# Editing a minibinder against a bacterial SRPBCC protein

Our target is a bacterial ligand-binding SRPBCC domain-containing protein, possibly just one domain of it.

Target sequence: MKVALSTNIDLPPDEVWRRVQTPELLMHIAAPLVRFNMVNPAHASNFGEQERFLVDLTLFGLLPFGKQWIVPTVHMDDAAIWPKKLRDNGYSALITTWDHWITVEPDGERGTRYRDEVEVKAGLLTPFVWLFSQVFYRHRQRRWRALAERISGCSKR

Starting binder: SDEAAVPIFAATVAYLVAESSEDELDEFRAVLRRIREEIDRRGASSLVRELLEVAEDFLNDVPREEARRHVDRVLQ

Backbone model:
């Protein structure tokens, strides 16, 4: 089952593209709904540092969901060409497919069009994982917009 | 365990009710009807049936303001 959501982020496209490549952004926009703890490596500032990342997840601050691999890959032909894409292909024993794509491009005169697309497969649990994904990516985009407003407000001063 | 999954999923669906437009909620209700039909046809575990019941209850019967209070309690 698939989720597709777009929003405007009030930051320049190059800054949005830089930030989506960082574990710091992921951890910020997922909290408090999902908390990611970096396990291997224990520390990273950019997803380009390794092929894959082992993370430990906690849902709603209550349920340890277990460890999941994150395999981020950058998809662009040229640094000057939009759109730019990041694939975040996750998997675990329970969720056999969590294929997540981020698309970043200029949004008319101001800001950035940010898009999340995800496909999930978890057998008979697929529709329940899909409903969670609907919540998760809405939550992420709301937090992303709020972060961008704070950063943009500081820059205007 | 089953004990933790149901409350977490209730919080998930409550978040959906609190934050989604009515057009989006109608889409999710249609998905739940298809899931109900599939489960009735194939059978399912008691956990899967309980998760479905929770989703149906929140999406069909819980007012947005009540759903938001539920989310706030869980997320603090």
């Amino acid at each position: 089952m698939k989720v597709a959501l777009s929003t405007n982020i009030d930051l320049p496209p190059d800054e949005v593209w830089r930030r989506v490549q960082t574990p710091e952004l992921l951890m910020h926009i997922a909290a408090p709904l999902v908390r990611f703890n970096m396990v291997n490596p224990a520390h990273a500032s950019n997803f380009g540092e390794q092929e894959r990342f082992l993370v430990d997840l906690t849902l709603f601050g209550l349920l340890p969901f277990g460890k999941q691999w994150i395999v981020p890959t950058v998809h662009m032909d040229d640094a000057a060409i939009w759109p730019k894409k990041l694939r975040d292909n996750g998997y675990s024993a329970l969720i056999t497919t969590w294929d997540h794509w981020i698309t970043v491009e200029p949004d008319g005169e101001r800001g950035t069009r940010y898009r999340d697309e995800v496909e999930v497969k978890a057998g008979l649990l697929t529709p329940f994982v899909w409903l969670f994904s609907q919540v998760f990516y809405r939550h992420r985009q709301r937090r992303w917009r709020a972060l961008a407003e704070r950063i943009s407000g500081c820059s205007k001063r | 365990s089953d004990e933790a999954a149901v409350p977490i999923f209730a919080a998930t669906v409550a978040y959906l009710v609190a934050e989604s437009s009515e057009d989006e909620l109608d889409e999710f209700r249609a998905v739940l009807r298809r899931i109900r039909e599939e489960i009735d046809r194939r059978g399912a575990s008691s956990l899967v049936r309980e998760l479905l019941e929770v989703a149906e209850d929140f999406l069909n019967d819980v007012p947005r303001e009540e759903a938001r209070r539920h989310v706030d309690r869980v997320l603090q």

Every structure and outcome we discuss is a computed prediction, with no laboratory measurement behind it.

## Round 1: A55L

We begin with A55L on the binder's third helix, where alanine just grazes target L131. Our calculations indicate that this edit disfavors complex formation, so the starting design remains our reference, the best so far. The variant has no reliable modelled placement, and we can only suspect that leucine is too bulky here.

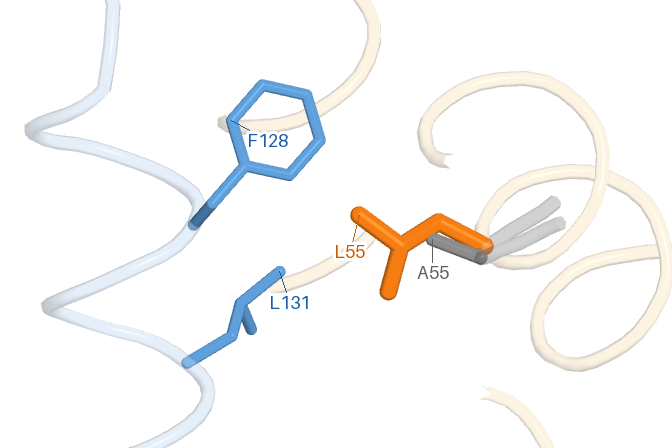
A55L beside target F128 and L131, with the old side chain gray, the new one orange and target residues blue. In every panel, a dashed line is a polar contact in that particular model; the description keeps to bonds found in a majority of the models.

## Round 2: I8L

On helix 1, I8L replaces an isoleucine resting against target F60, L62 and L63. Predicted binding holds, and we keep the reference. Leucine retains target F60 and L63 and trades L62 for L59, apparently an even exchange of hydrophobic contacts.

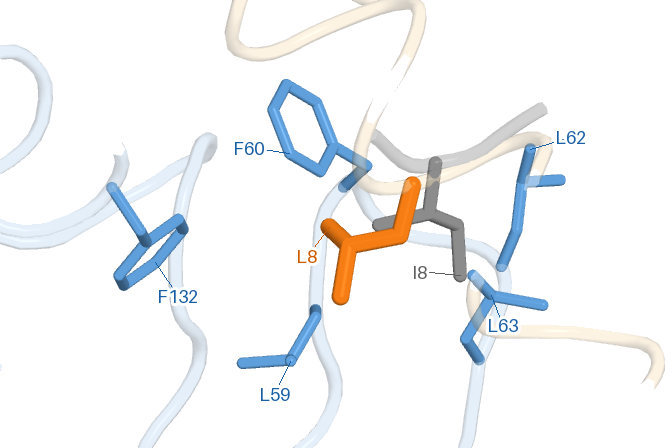
I8L among target L59, F60, L62, L63 and F132.

## Round 3: P7R

Next door, P7R replaces a proline that has no stable contact with the target. With this edit, the binder is expected to bind more tightly, giving us a new reference. Arginine makes no lasting contact either. The benefit may lie within helix 1, since proline lacks the amide hydrogen used in helical hydrogen bonds.

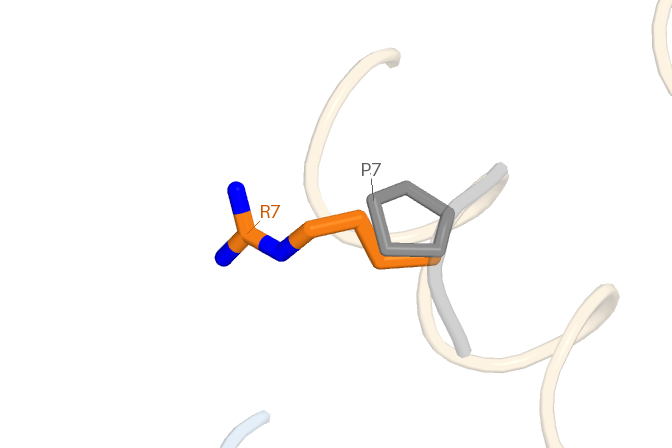
P7R, with no target residue near enough to draw.

## Round 4: V13A

Now take V13A, at another helix 1 position without steady contact. Computed binding improves over the reference, and we carry the edit forward. Alanine also stays off the target, but binder L16 gains target L131, while binder E19 loses its packing against target R142. Alanine favors helices more than valine does, which may help this one settle.

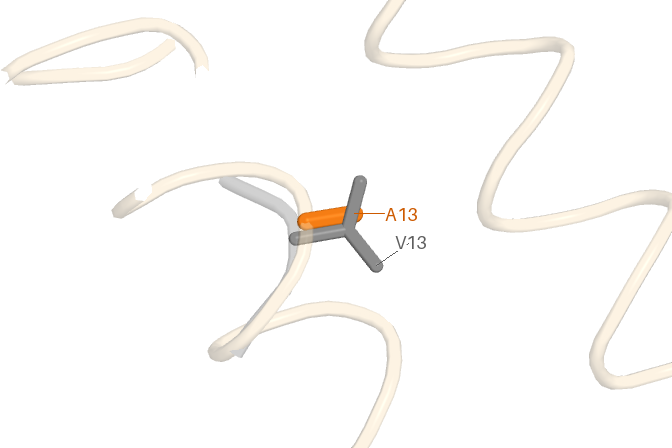
V13A, with no target residue within drawing distance.

## Round 5: V48E

On helix 3, V48E puts a charge where valine meets target F128. If we apply it, binding is predicted to stay flat, so the reference stands. Glutamate still touches that ring, perhaps using its methylene groups while its charge faces water.

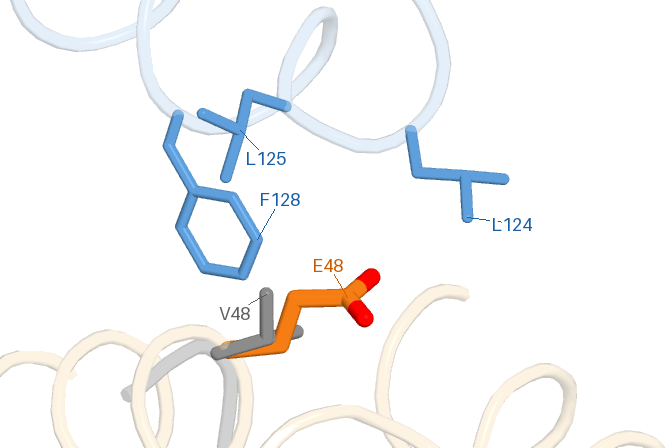
V48E near target L124, L125 and F128.

## Round 6: V48L

V48L swaps the same valine, against target F128, for a larger hydrophobic residue. Our calculations indicate a neutral effect on complex formation, and valine stays. Leucine reaches target L124 as well as F128, so an extra contact need not bring a gain. This position seems permissive.

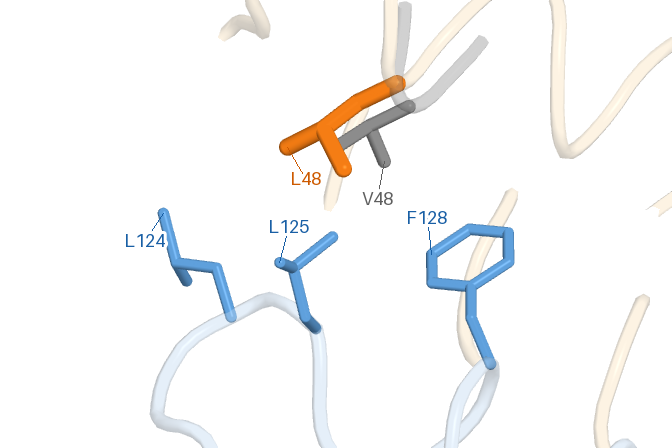
V48L near target L124, L125 and F128.

## Round 7: A11L and L32H

Here we pair A11L with L32H. Binder A11 lies against target F60, while L32, on binder helix 2, brushes target L131. Predicted binding worsens sharply, and we keep neither edit. The new leucine still meets target F60, but histidine finds no steady partner. Crowding at 11 or added polarity at 32 could be responsible; we cannot separate them.

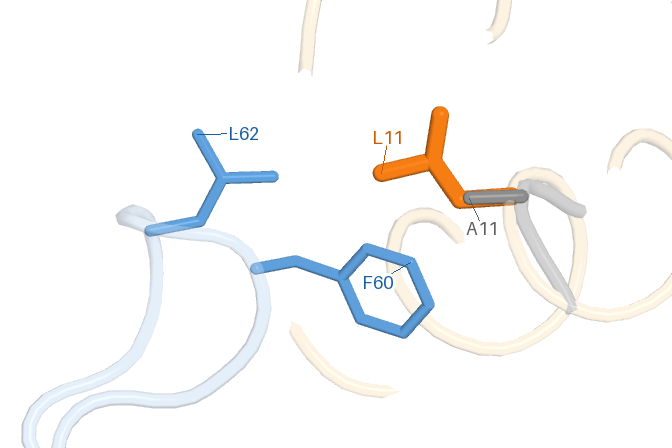
A11L beside target F60 and L62.

## Round 8: L16I and I35E

L16I changes a helix 1 residue touching target L131 and V135, and I35E changes a helix 2 residue touching target P127. With both, the binder is expected to bind about as tightly, leaving the reference unchanged. Each replacement keeps those partners. Plausibly, isoleucine preserves the bulk at 16, and position 35 is exposed enough to accept a charge.

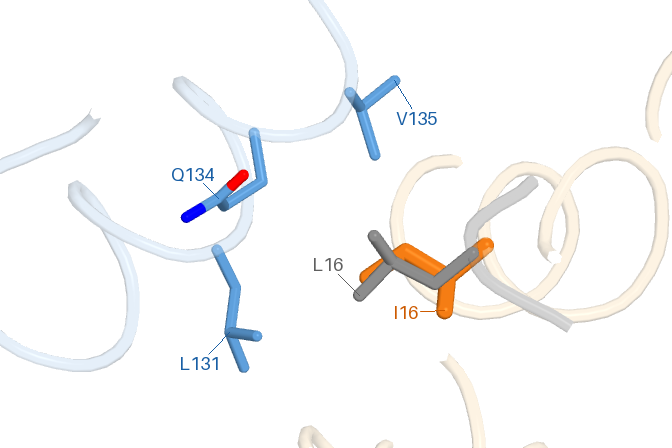
L16I with target L131, Q134 and V135.

## Round 9: L16V

L16V shortens the leucine spanning target L131 and V135. Modelled binding deteriorates against the reference, so leucine stays. Valine keeps target L131 but loses V135, suggesting that it is too short to bridge them.

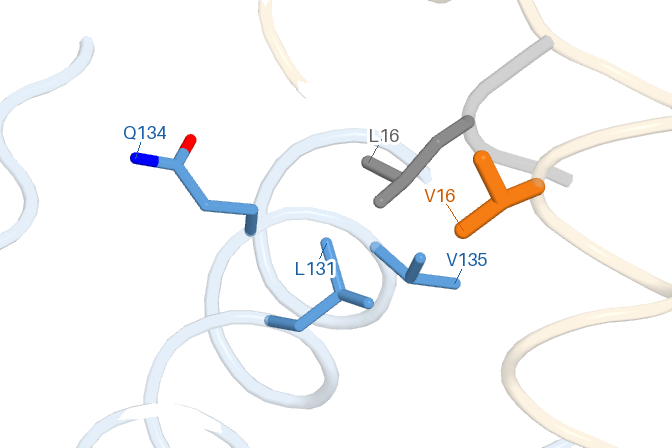
L16V with target L131, Q134 and V135.

## Round 10: I8V

I8V trims the isoleucine that, in the current reference, contacts target L59, F60 and L63. If we make this edit, predicted binding goes up, and we adopt it. Valine keeps the same partners, while binder I35 gains target F128. Perhaps the smaller side chain lets the helices seat more comfortably.

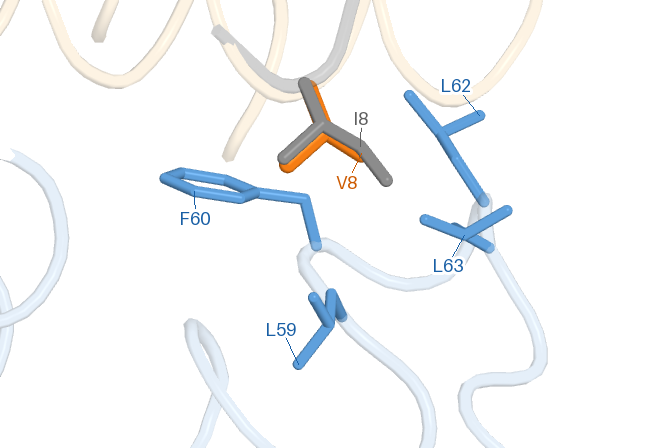
I8V among target L59, F60, L62 and L63.

## Round 11: T12S and V31F

T12S removes a methyl group from a helix 1 residue touching target F132 and V135. V31F enlarges a helix 2 residue against target W130. Our calculations indicate that the pair disfavors complex formation, so we set it aside.

Serine only skims target F60, F132 and V135. Phenylalanine reaches target M1, P127 and W130, but binder F28 loses target L131, and binder I35 loses target F128. Looser packing at 12, a displaced helix 2, or both could explain this.

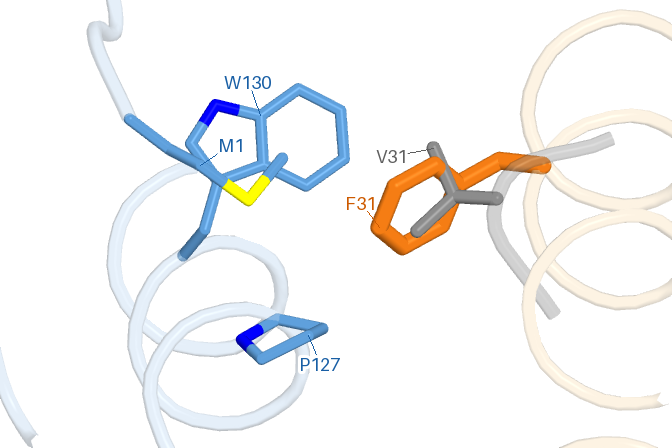
V31F beside target M1, P127 and W130.

## Round 12: L51I

On helix 3, L51I reshapes a side chain leaning on target F128. Computed binding holds, and the reference keeps leucine. Isoleucine maintains the contact, while target L131 switches partners from binder F9 to T12. Either hydrophobic shape seems adequate.

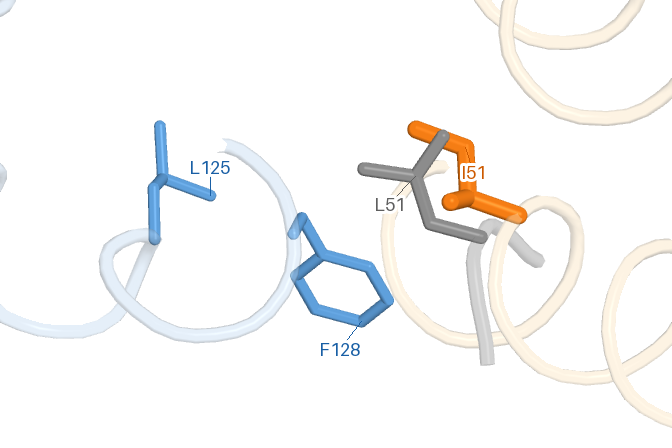
L51I near target L125 and F128.

## Round 13: L16F and R68K

L16F puts a ring where leucine meets target L131 and V135. R68K replaces a helix 4 arginine near the like charge of target R142. With these edits, the binder is expected to bind less tightly, and neither goes forward.

Phenylalanine keeps both partners, lysine has no stable contact, and binder S20 gains a hydrogen bond to target R138. However, binder Y15, F28 and V31 lose packing against target H139, Q134 and W130, respectively. The ring may wedge the surfaces apart, though its effect is not isolated.

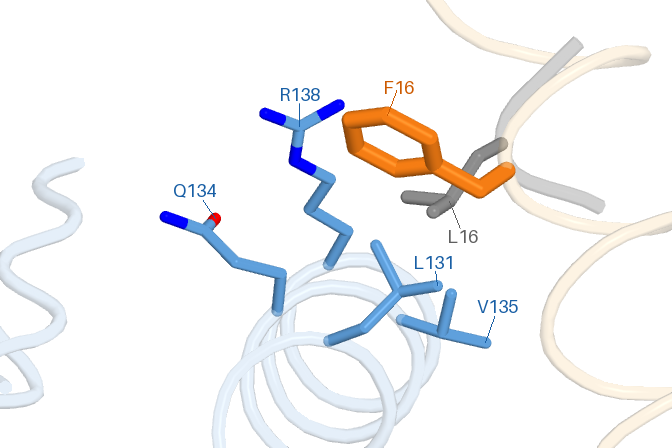
L16F with target L131, Q134, V135 and R138.

## Round 14: V31Y

V31Y replaces the valine against target W130, this time as a single edit. Predicted binding deteriorates greatly against the reference, so valine remains. Like phenylalanine earlier, tyrosine touches target M1, P127 and W130, and again binder I35 loses target F128. The repetition suggests that a large ring here disturbs how helix 2 sits.

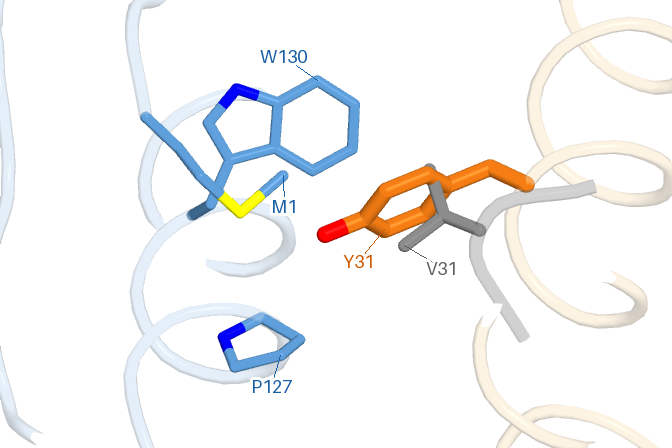
V31Y beside target M1, P127 and W130.

## Round 15: V8Y

V8Y replaces the valine nestled among target L59, F60 and L63. If we apply it, modelled binding goes down, and the reference stands. Tyrosine contacts target L59, F60 and F132 but gives up L63, and binder R7 loses a contact it has by now acquired with target L62. The ring probably overfills a site suited to smaller residues.

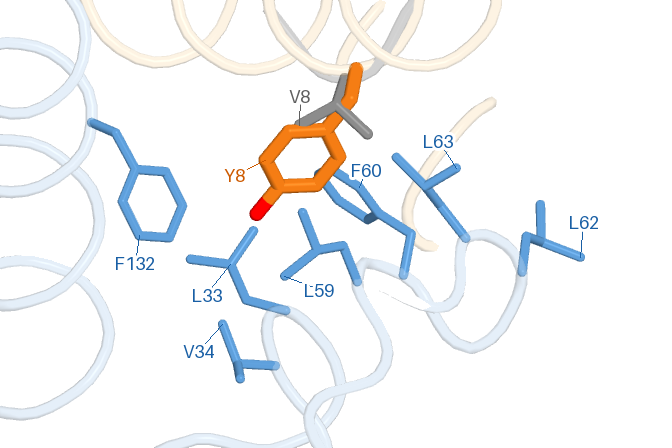
V8Y among target residues including L59, F60, L62, L63 and F132.

## Round 16: R42E

R42E reverses the charge of a helix 2 residue that only grazes target L124. Our calculations indicate little effect on complex formation, so we retain arginine. Glutamate makes no persistent contact, suggesting that charge matters little at this edge.

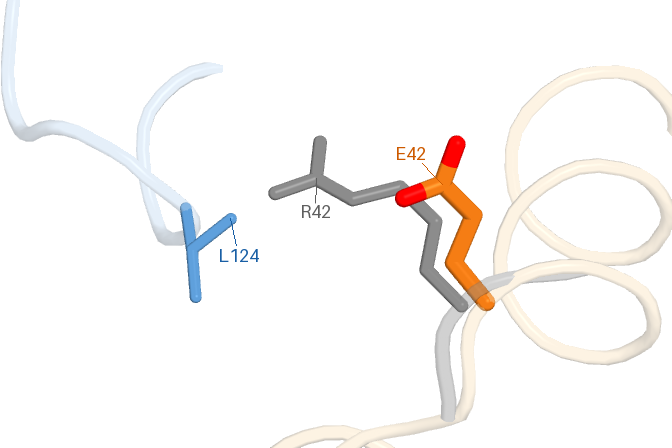
R42E near target L124.

## Round 17: L51K

L51K introduces a charge where leucine meets target F128. Predicted binding worsens dramatically, and we keep the reference. Lysine still touches that ring, but binder I35 no longer does. Since isoleucine is tolerated here, the likely cost is burying a charge in a hydrophobic cluster.

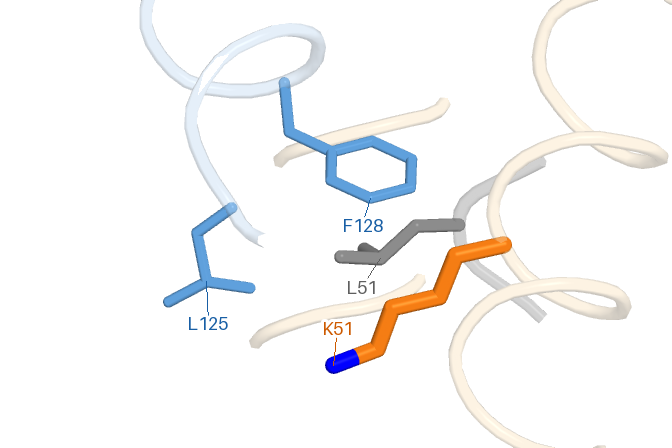
L51K near target L125 and F128.

## Round 18: F9M and I35A

F9M replaces a helix 1 ring touching target F128 and L131, while I35A shortens a helix 2 residue touching target P127 and F128. With both, the binder is expected to bind more tightly, and this becomes the reference.

Methionine keeps target F128, and alanine keeps target P127. Binder T12 and L32 gain target L131, and binder I39 gains target F128 as binder V48 loses it. Less bulk may let neighboring residues close in, but we cannot credit either edit alone.

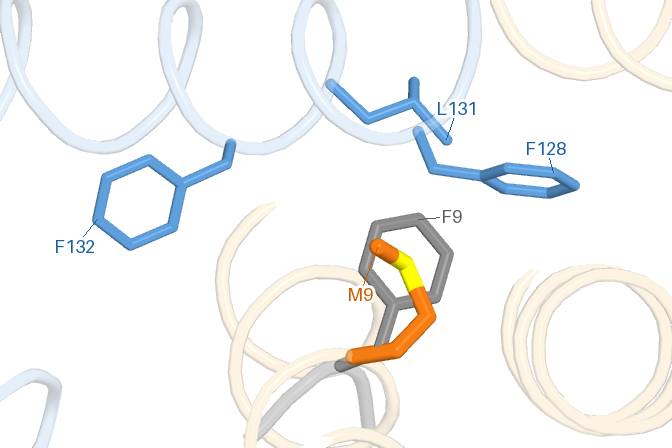
F9M with target F128, L131 and F132.

## What this target wants

Our best design carries P7R, I8V, F9M, V13A and I35A. Its interface is confidently modelled, and it is predicted to bind far better than the start.

Final binder: SDEAAVRVMAATAAYLVAESSEDELDEFRAVLRRAREEIDRRGASSLVRELLEVAEDFLNDVPREEARRHVDRVLQ

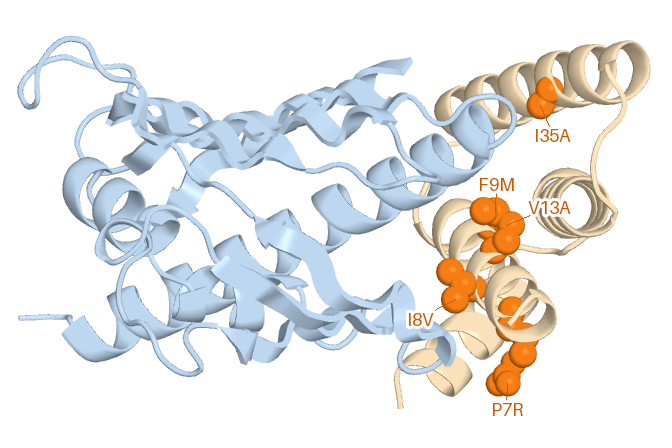
The final complex, with the target pale blue, the binder pale orange and side chains that differ from the start as orange spheres.

The predictions favor modestly sized, mostly hydrophobic side chains across two patches. Binder V8, A11, V74 and L75 cover the patch around target F60. Binder M9, T12, L16, F28, V31, L32, A35, I39, L51 and L52 surround the target helix from P127 to V135, with a salt bridge from binder E24 to target R138 alongside.

On the binder, they favor valine at 8, a leucine-sized residue at 16, leucine or isoleucine at 51, and methionine at 9 paired with alanine at 35. Helix-friendly residues suit 7 and 13, while 42 and 48 tolerate the changes tried. They disfavor tyrosine at 8 or 31, valine at 16, lysine at 51 and leucine at 55. Less certainly, because those edits come in pairs, they also argue against extra bulk at 11 or 16, serine at 12 and histidine at 32.